The surface this binder covers is a mostly helical face of a PIN domain-containing protein from Bacteroidota, where aromatic and other hydrophobic side chains lie among charged ones. The binder is a miniprotein of 69 residues. Every structure and binding effect here comes from computation, with nothing measured.

Target sequence: MGSRYLLDSNTVIDYVGELLPEPVAMTLDSMFNEELNISIVVYIEVLGFNGRIESMKRLQAFLDMGSIYYVNRIVALQTIAIRKKHKIKLPDAIIAATAMVHNFTLLTRNTSDFKKIEGLLIANPHEL

Starting binder: QNFKVLYALMADFSEEEQREFMRELEEIIEQTKKELGVEGELSPEQLVAVRRKHLVRFRKKVRRERAAQ

Structure prediction before any mutation:
Amino acid sequence: MGSRYLLDSNTVIDYVGELLPEPVAMTLDSMFNEELNISIVVYIEVLGFNGRIESMKRLQAFLDMGSIYYVNRIVALQTIAIRKKHKIKLPDAIIAATAMVHNFTLLTRNTSDFKKIEGLLIANPHEL
Amino acid sequence: QNFKVLYALMADFSEEEQREFMRELEEIIEQTKKELGVEGELSPEQLVAVRRKHLVRFRKKVRRERAAQ
């Protein structure tokens, strides 16, 4: 059974923005054609930025093809538990909690920010 | 072949540009088959590579054409 992934904001921006090396981008092309999971926090963070219209069109289209995961009570309780134990910004805690509740591996290049959270599976898109 | 991601990545192209991209991609796929001696379909990995390379080149072309207007 292969890993199922939840994307952080940087991974979305890097992928859609063509900032990734070709081998990395090609691996992600295959993964995202199969399944794309997005936290509502990532959706808001990415689309709330005032970028160039061309870039924002691609970001909107990309995120809208994904499954959007909202902050329900179970995710909220998990977020609270993480924040009581670790010094972590609220958006990052919500993303981590979403991955844990739904059994996703968090796809992020900022692995050091998340590795302290017990039970969180993490993968770096550059190291797949 | 699932093209959902490809279409999302072309959301900034006009309909005419999208049609041109797809027509050129079909030509590139057939040429690649001839060069590699493939009589059937390219592998999934080969198709991903061909599409990614063409997308990058085509986007640069569109940017240059729009800047020249």

The binder's first helix lies against the target's Y15, V16, F32 and neighbouring residues, while its third helix reaches the target's E18, M26 and D29. Each mutant carries swaps in the binder and is compared with the reference, the best design so far.

## Position 31

What does Q to K at position 31 do? It is predicted to be advantageous, and this mutant becomes the reference. Neither side chain keeps up a contact with the target from this spot in the second helix, and the binder's A49 eases off the target's M26, so the contacts do not explain the gain.

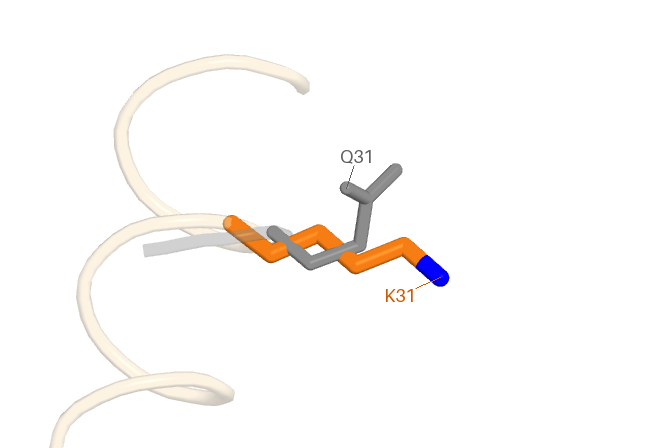
Q to K at position 31, with no target residue near enough to draw; close-ups show old side chains in gray, new ones in orange and target residues in blue. In every panel, a dashed line is a polar contact in that particular model; a bond that most other predictions lack is treated as absent in the text.

## Position 9

How does L to Y at position 9 fare? Predicted binding is far weaker. The binder's L9 nestles against the target's Y15 and V16, whereas the mutant cannot be placed with confidence. Tyrosine's larger ring and polar hydroxyl probably fit this hydrophobic spot poorly.

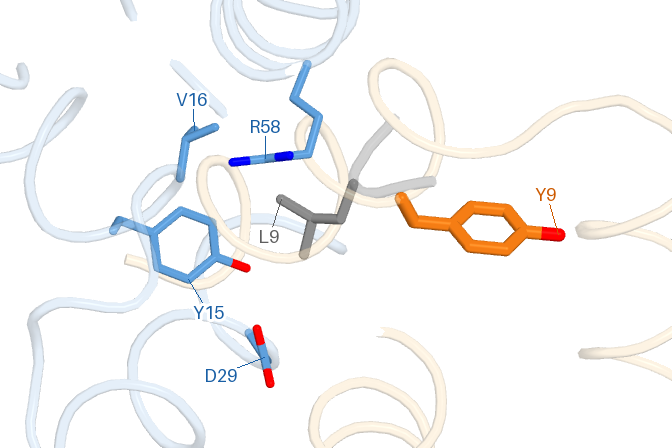
L to Y at position 9, overlaid on the reference pose, with target Y15, V16, D29 and R58.

## Position 51

What about R to Y at position 51? The mutant is less likely to bind, by the model. The arginine only grazes the target's N33, and tyrosine finds no lasting partner. Some contacts form elsewhere, but the binder's R52 and R59 fit less closely against the target's M26 and E18, respectively, suggesting an indirect cost.

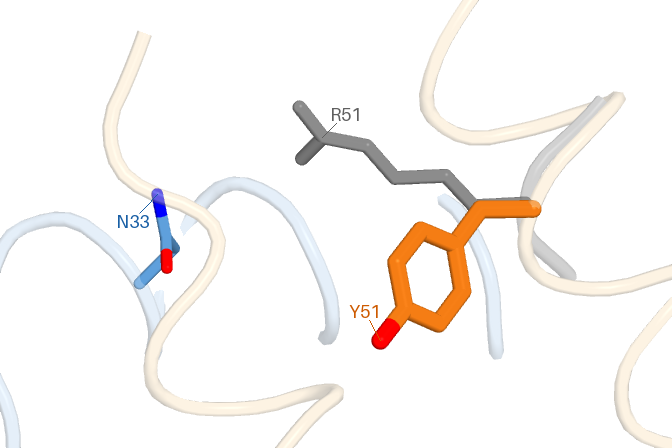
R to Y at position 51, with target N33.

## Positions 2 and 52

What happens when N to V at position 2 joins R to N at position 52? The pair is predicted to be severely damaging. Position 2 skims the target's N33 either way. The binder's R52, however, lies along the target's A25 and M26 and forms a salt bridge with its D29, all of which asparagine gives up. That is the likelier cause, though this mutant cannot separate the swaps.

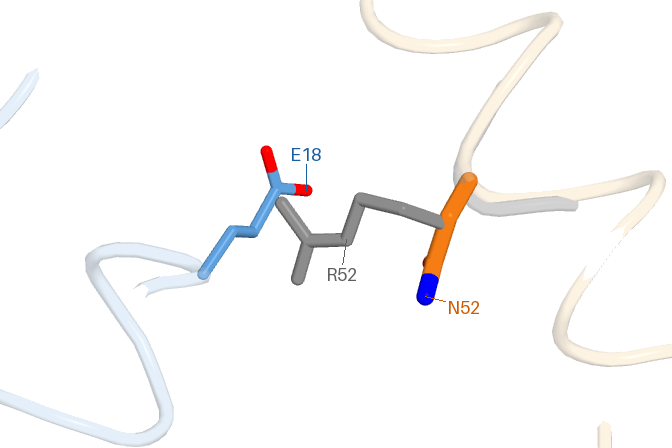
R to N at position 52, with the reference overlaid on the new pose and target E18 drawn.

## Position 1

Does Q to M at position 1 matter? The mutant is predicted to bind much more weakly, and the model finds no reliable placement for it. The original glutamine has no persistent contact with the target, so the contacts leave this loss unexplained.

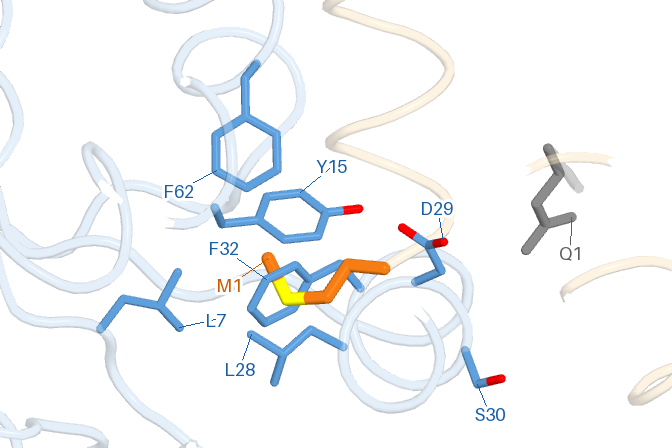
Q to M at position 1, overlaid on the reference pose, with target residues including Y15, F32 and F62.

## Position 59

What comes of R to L at position 59? It is predicted to be highly deleterious. The binder's R59, in the third helix, makes a salt bridge with the target's E18 and rests against the target's R58 despite their like charges. Leucine cannot form that bridge, which may be why the mutant has no dependable pose.

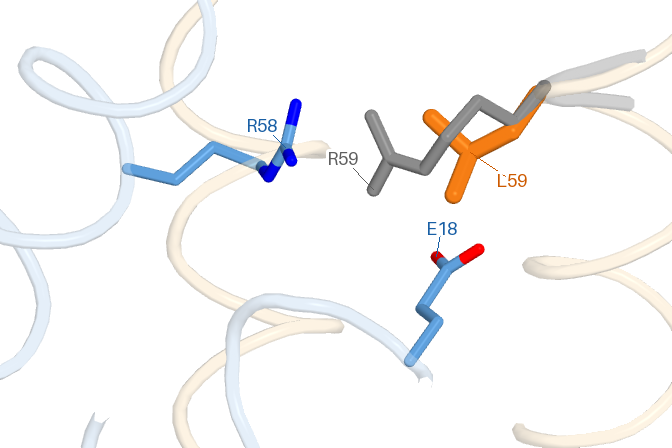
R to L at position 59, overlaid on the reference pose, with target E18 and R58.

## Positions 49 and 56

How do A to R at position 49 and V to R at position 56 work together? Predicted binding is weaker. The binder's A49 brushes the target's M26, and its V56 the target's E22. Neither arginine forms a salt bridge: R49 only skims those two residues, and R56 holds no contact. The binder's L9, R52 and R59 also lose contacts, and neither swap can be singled out.

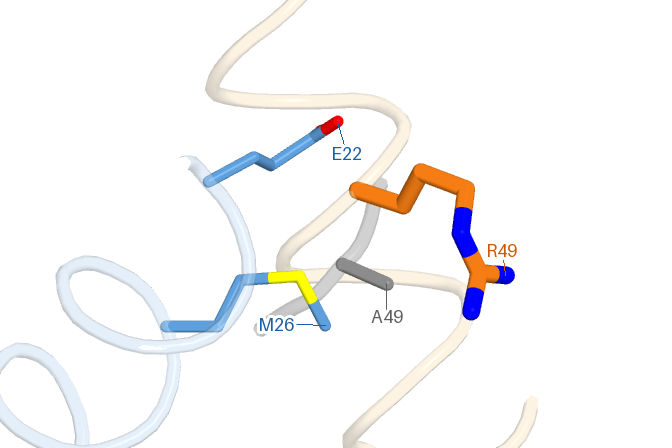
A to R at position 49, with target E22 and M26.

## Position 59 with lysine

What does R to K at position 59 bring? The mutant is far less likely to bind, by the model. Lysine keeps the salt bridge to the target's E18 but loses arginine's close fit against the target's E18 and R58. Charge alone seems insufficient, and arginine's broad, flat tip may supply something both lysine and leucine lack.

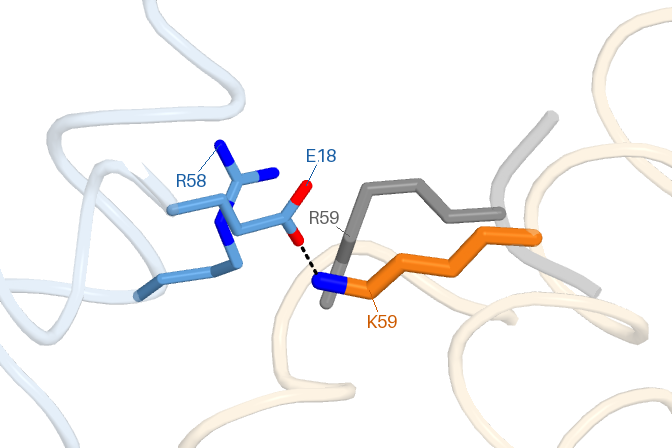
R to K at position 59, with target E18 and R58.

## Position 52 with histidine

And R to H at position 52? Predicted binding drops steeply. Histidine leans on the target's E22, abandoning arginine's contacts with the target's A25, M26 and D29. It is shorter and mostly uncharged, so it probably cannot both cover the methionine and pair with the aspartate.

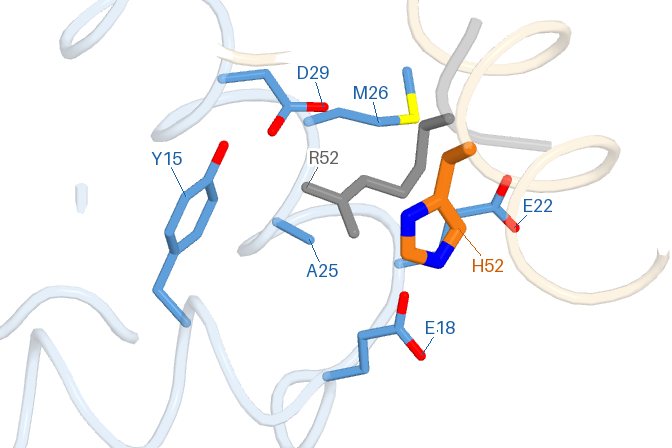
R to H at position 52, with target residues including E22, A25, M26 and D29.

## Positions 3 and 9

What follows from F to Y at position 3 plus L to N at position 9? The combination is predicted to be deleterious. Either ring at position 3 just grazes the target's N33. The binder's N9 hydrogen-bonds to the target's Y15 but gives up leucine's hydrophobic contact with the target's Y15 and V16. That looks like a poor trade, although the two effects are not separated.

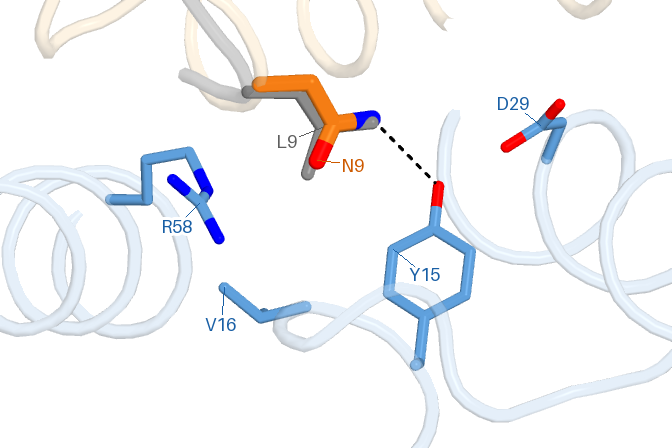
L to N at position 9, with target Y15, V16, D29 and R58.

## Position 4

Where does K to A at position 4 lead? This mutant is predicted to bind far more weakly. The binder's K4, in the first helix, lies against the target's M65, and with alanine the model cannot settle on a pose. Lysine's long hydrocarbon stem plausibly covers methionine as a methyl group cannot.

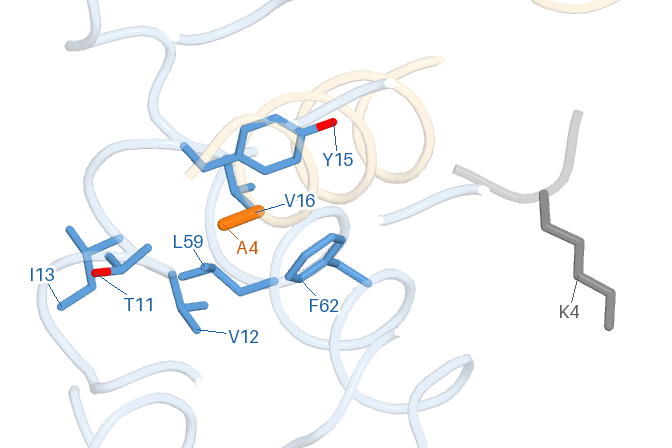
K to A at position 4, overlaid on the reference pose, with target residues including Y15, V16 and F62.

## Position 12

How does D to I at position 12 play out? It is predicted to be very damaging. From its loop, the binder's D12 touches the target's E54 and forms a salt bridge with the target's R58. Branched, uncharged isoleucine probably suits these charged neighbours badly, and the mutant's placement is uncertain.

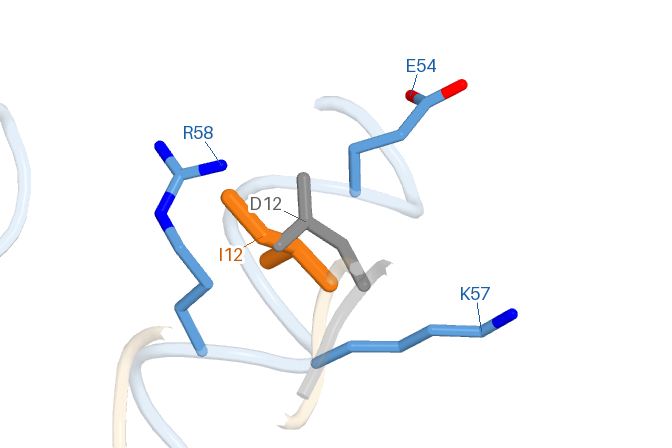
D to I at position 12, overlaid on the reference pose, with target E54, K57 and R58.

## Position 12 with glutamate

What of D to E at position 12? Predicted binding is again far weaker, with no trustworthy pose. Glutamate keeps the charge but adds a carbon. Together with isoleucine, this suggests that aspartate's short reach to the target's R58, or its effect on the loop's shape, matters too.

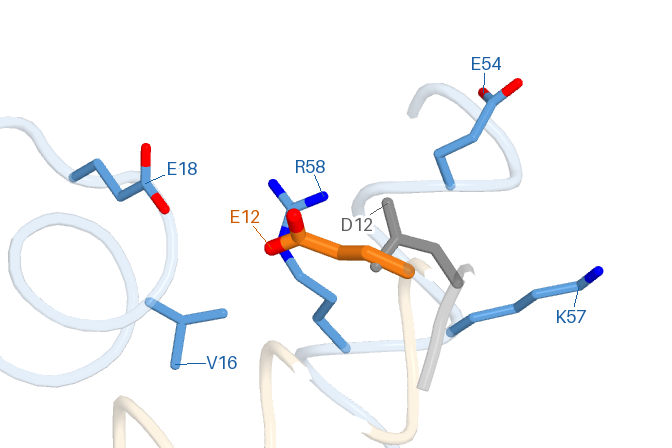
D to E at position 12, overlaid on the reference pose, with target residues including E54, K57 and R58.

## Position 4 with glutamate

What is the effect of K to E at position 4? The model finds binding much less likely and cannot place the mutant reliably. Like alanine, glutamate lacks lysine's long stem and positive charge. Either could matter, though the reference's contact with the target's M65 points toward the stem.

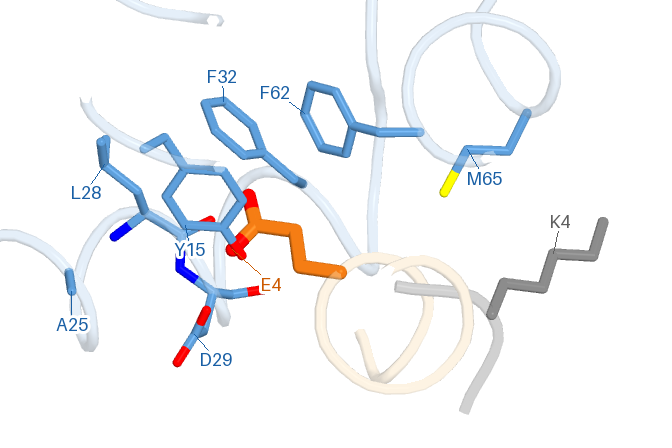
K to E at position 4, overlaid on the reference pose, with target residues including F32, F62 and M65.

## Position 52 with asparagine

What does R to N at position 52 do alone? It is predicted to be strongly deleterious, even without the position 2 swap. Asparagine hardly reaches the target's A25 and D29 and leaves the target's M26. The binder's R51 takes over the salt bridge to D29, apparently without making up the loss.

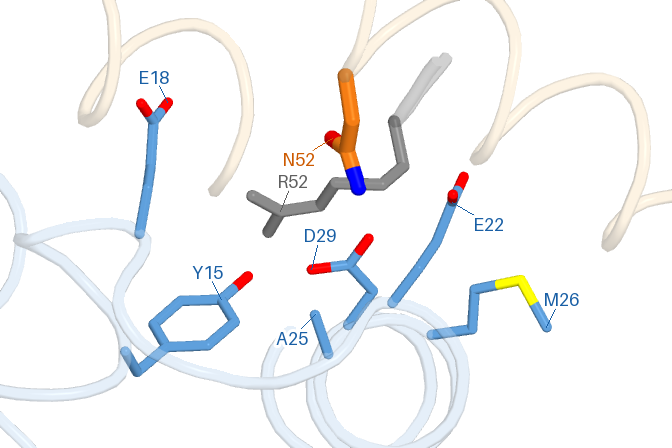
R to N at position 52, with target residues including A25, M26 and D29.

## Positions 3 and 46

How does F to Y at position 3 fare alongside Q to E at position 46? The mutant is predicted to bind more tightly and becomes the reference. Position 3 still only brushes the target's N33, and position 46, in the third helix, has no stable target contact before or after. The binder's K53 now meets the target's E22, which may help, but neither swap can claim the credit alone.

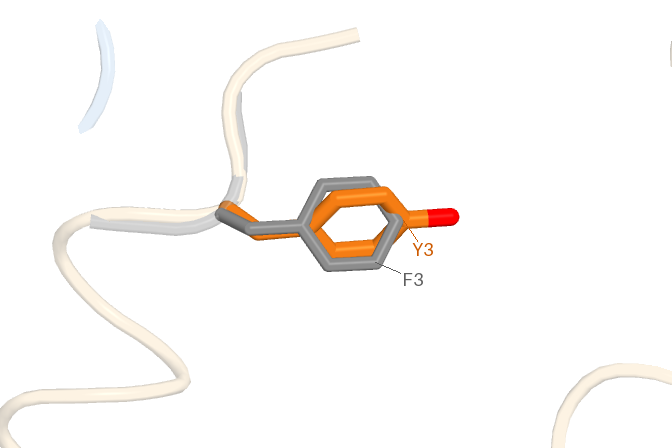
F to Y at position 3, with no target residue near enough to draw.

## What this target wants

The best design carries F to Y at position 3, Q to K at position 31 and Q to E at position 46. It has a confidently modelled interface and is predicted to bind far more tightly than the starting binder.

Final binder: QNYKVLYALMADFSEEEQREFMRELEEIIEKTKKELGVEGELSPEELVAVRRKHLVRFRKKVRRERAAQ

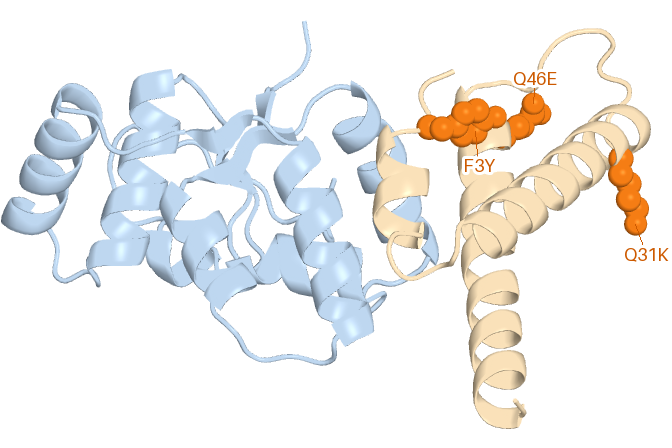
The final complex, with the target in pale blue, the binder in pale orange and side chains that differ from the start as orange spheres.

Along the binder's first helix, the predictions favor a long lysine at position 4 against the target's M65 and a compact, hydrophobic leucine at position 9 against the target's Y15 and V16. The binder's V5, A8 and V48 add hydrophobic contact but were never swapped, so their alternatives are unknown.

Among the charged contacts, the predictions favor aspartate at position 12 for the target's R58, arginine at position 52 for its A25, M26 and D29, and arginine at position 59 for its E18. They argue against shortening the side chains at positions 4 and 52, making position 9 bulky or polar, and assuming that the same charge will do at positions 12 and 59. The predicted gains come from swaps with little direct target contact, but so do the losses at positions 1 and 51, so such sites cannot be assumed safe to change.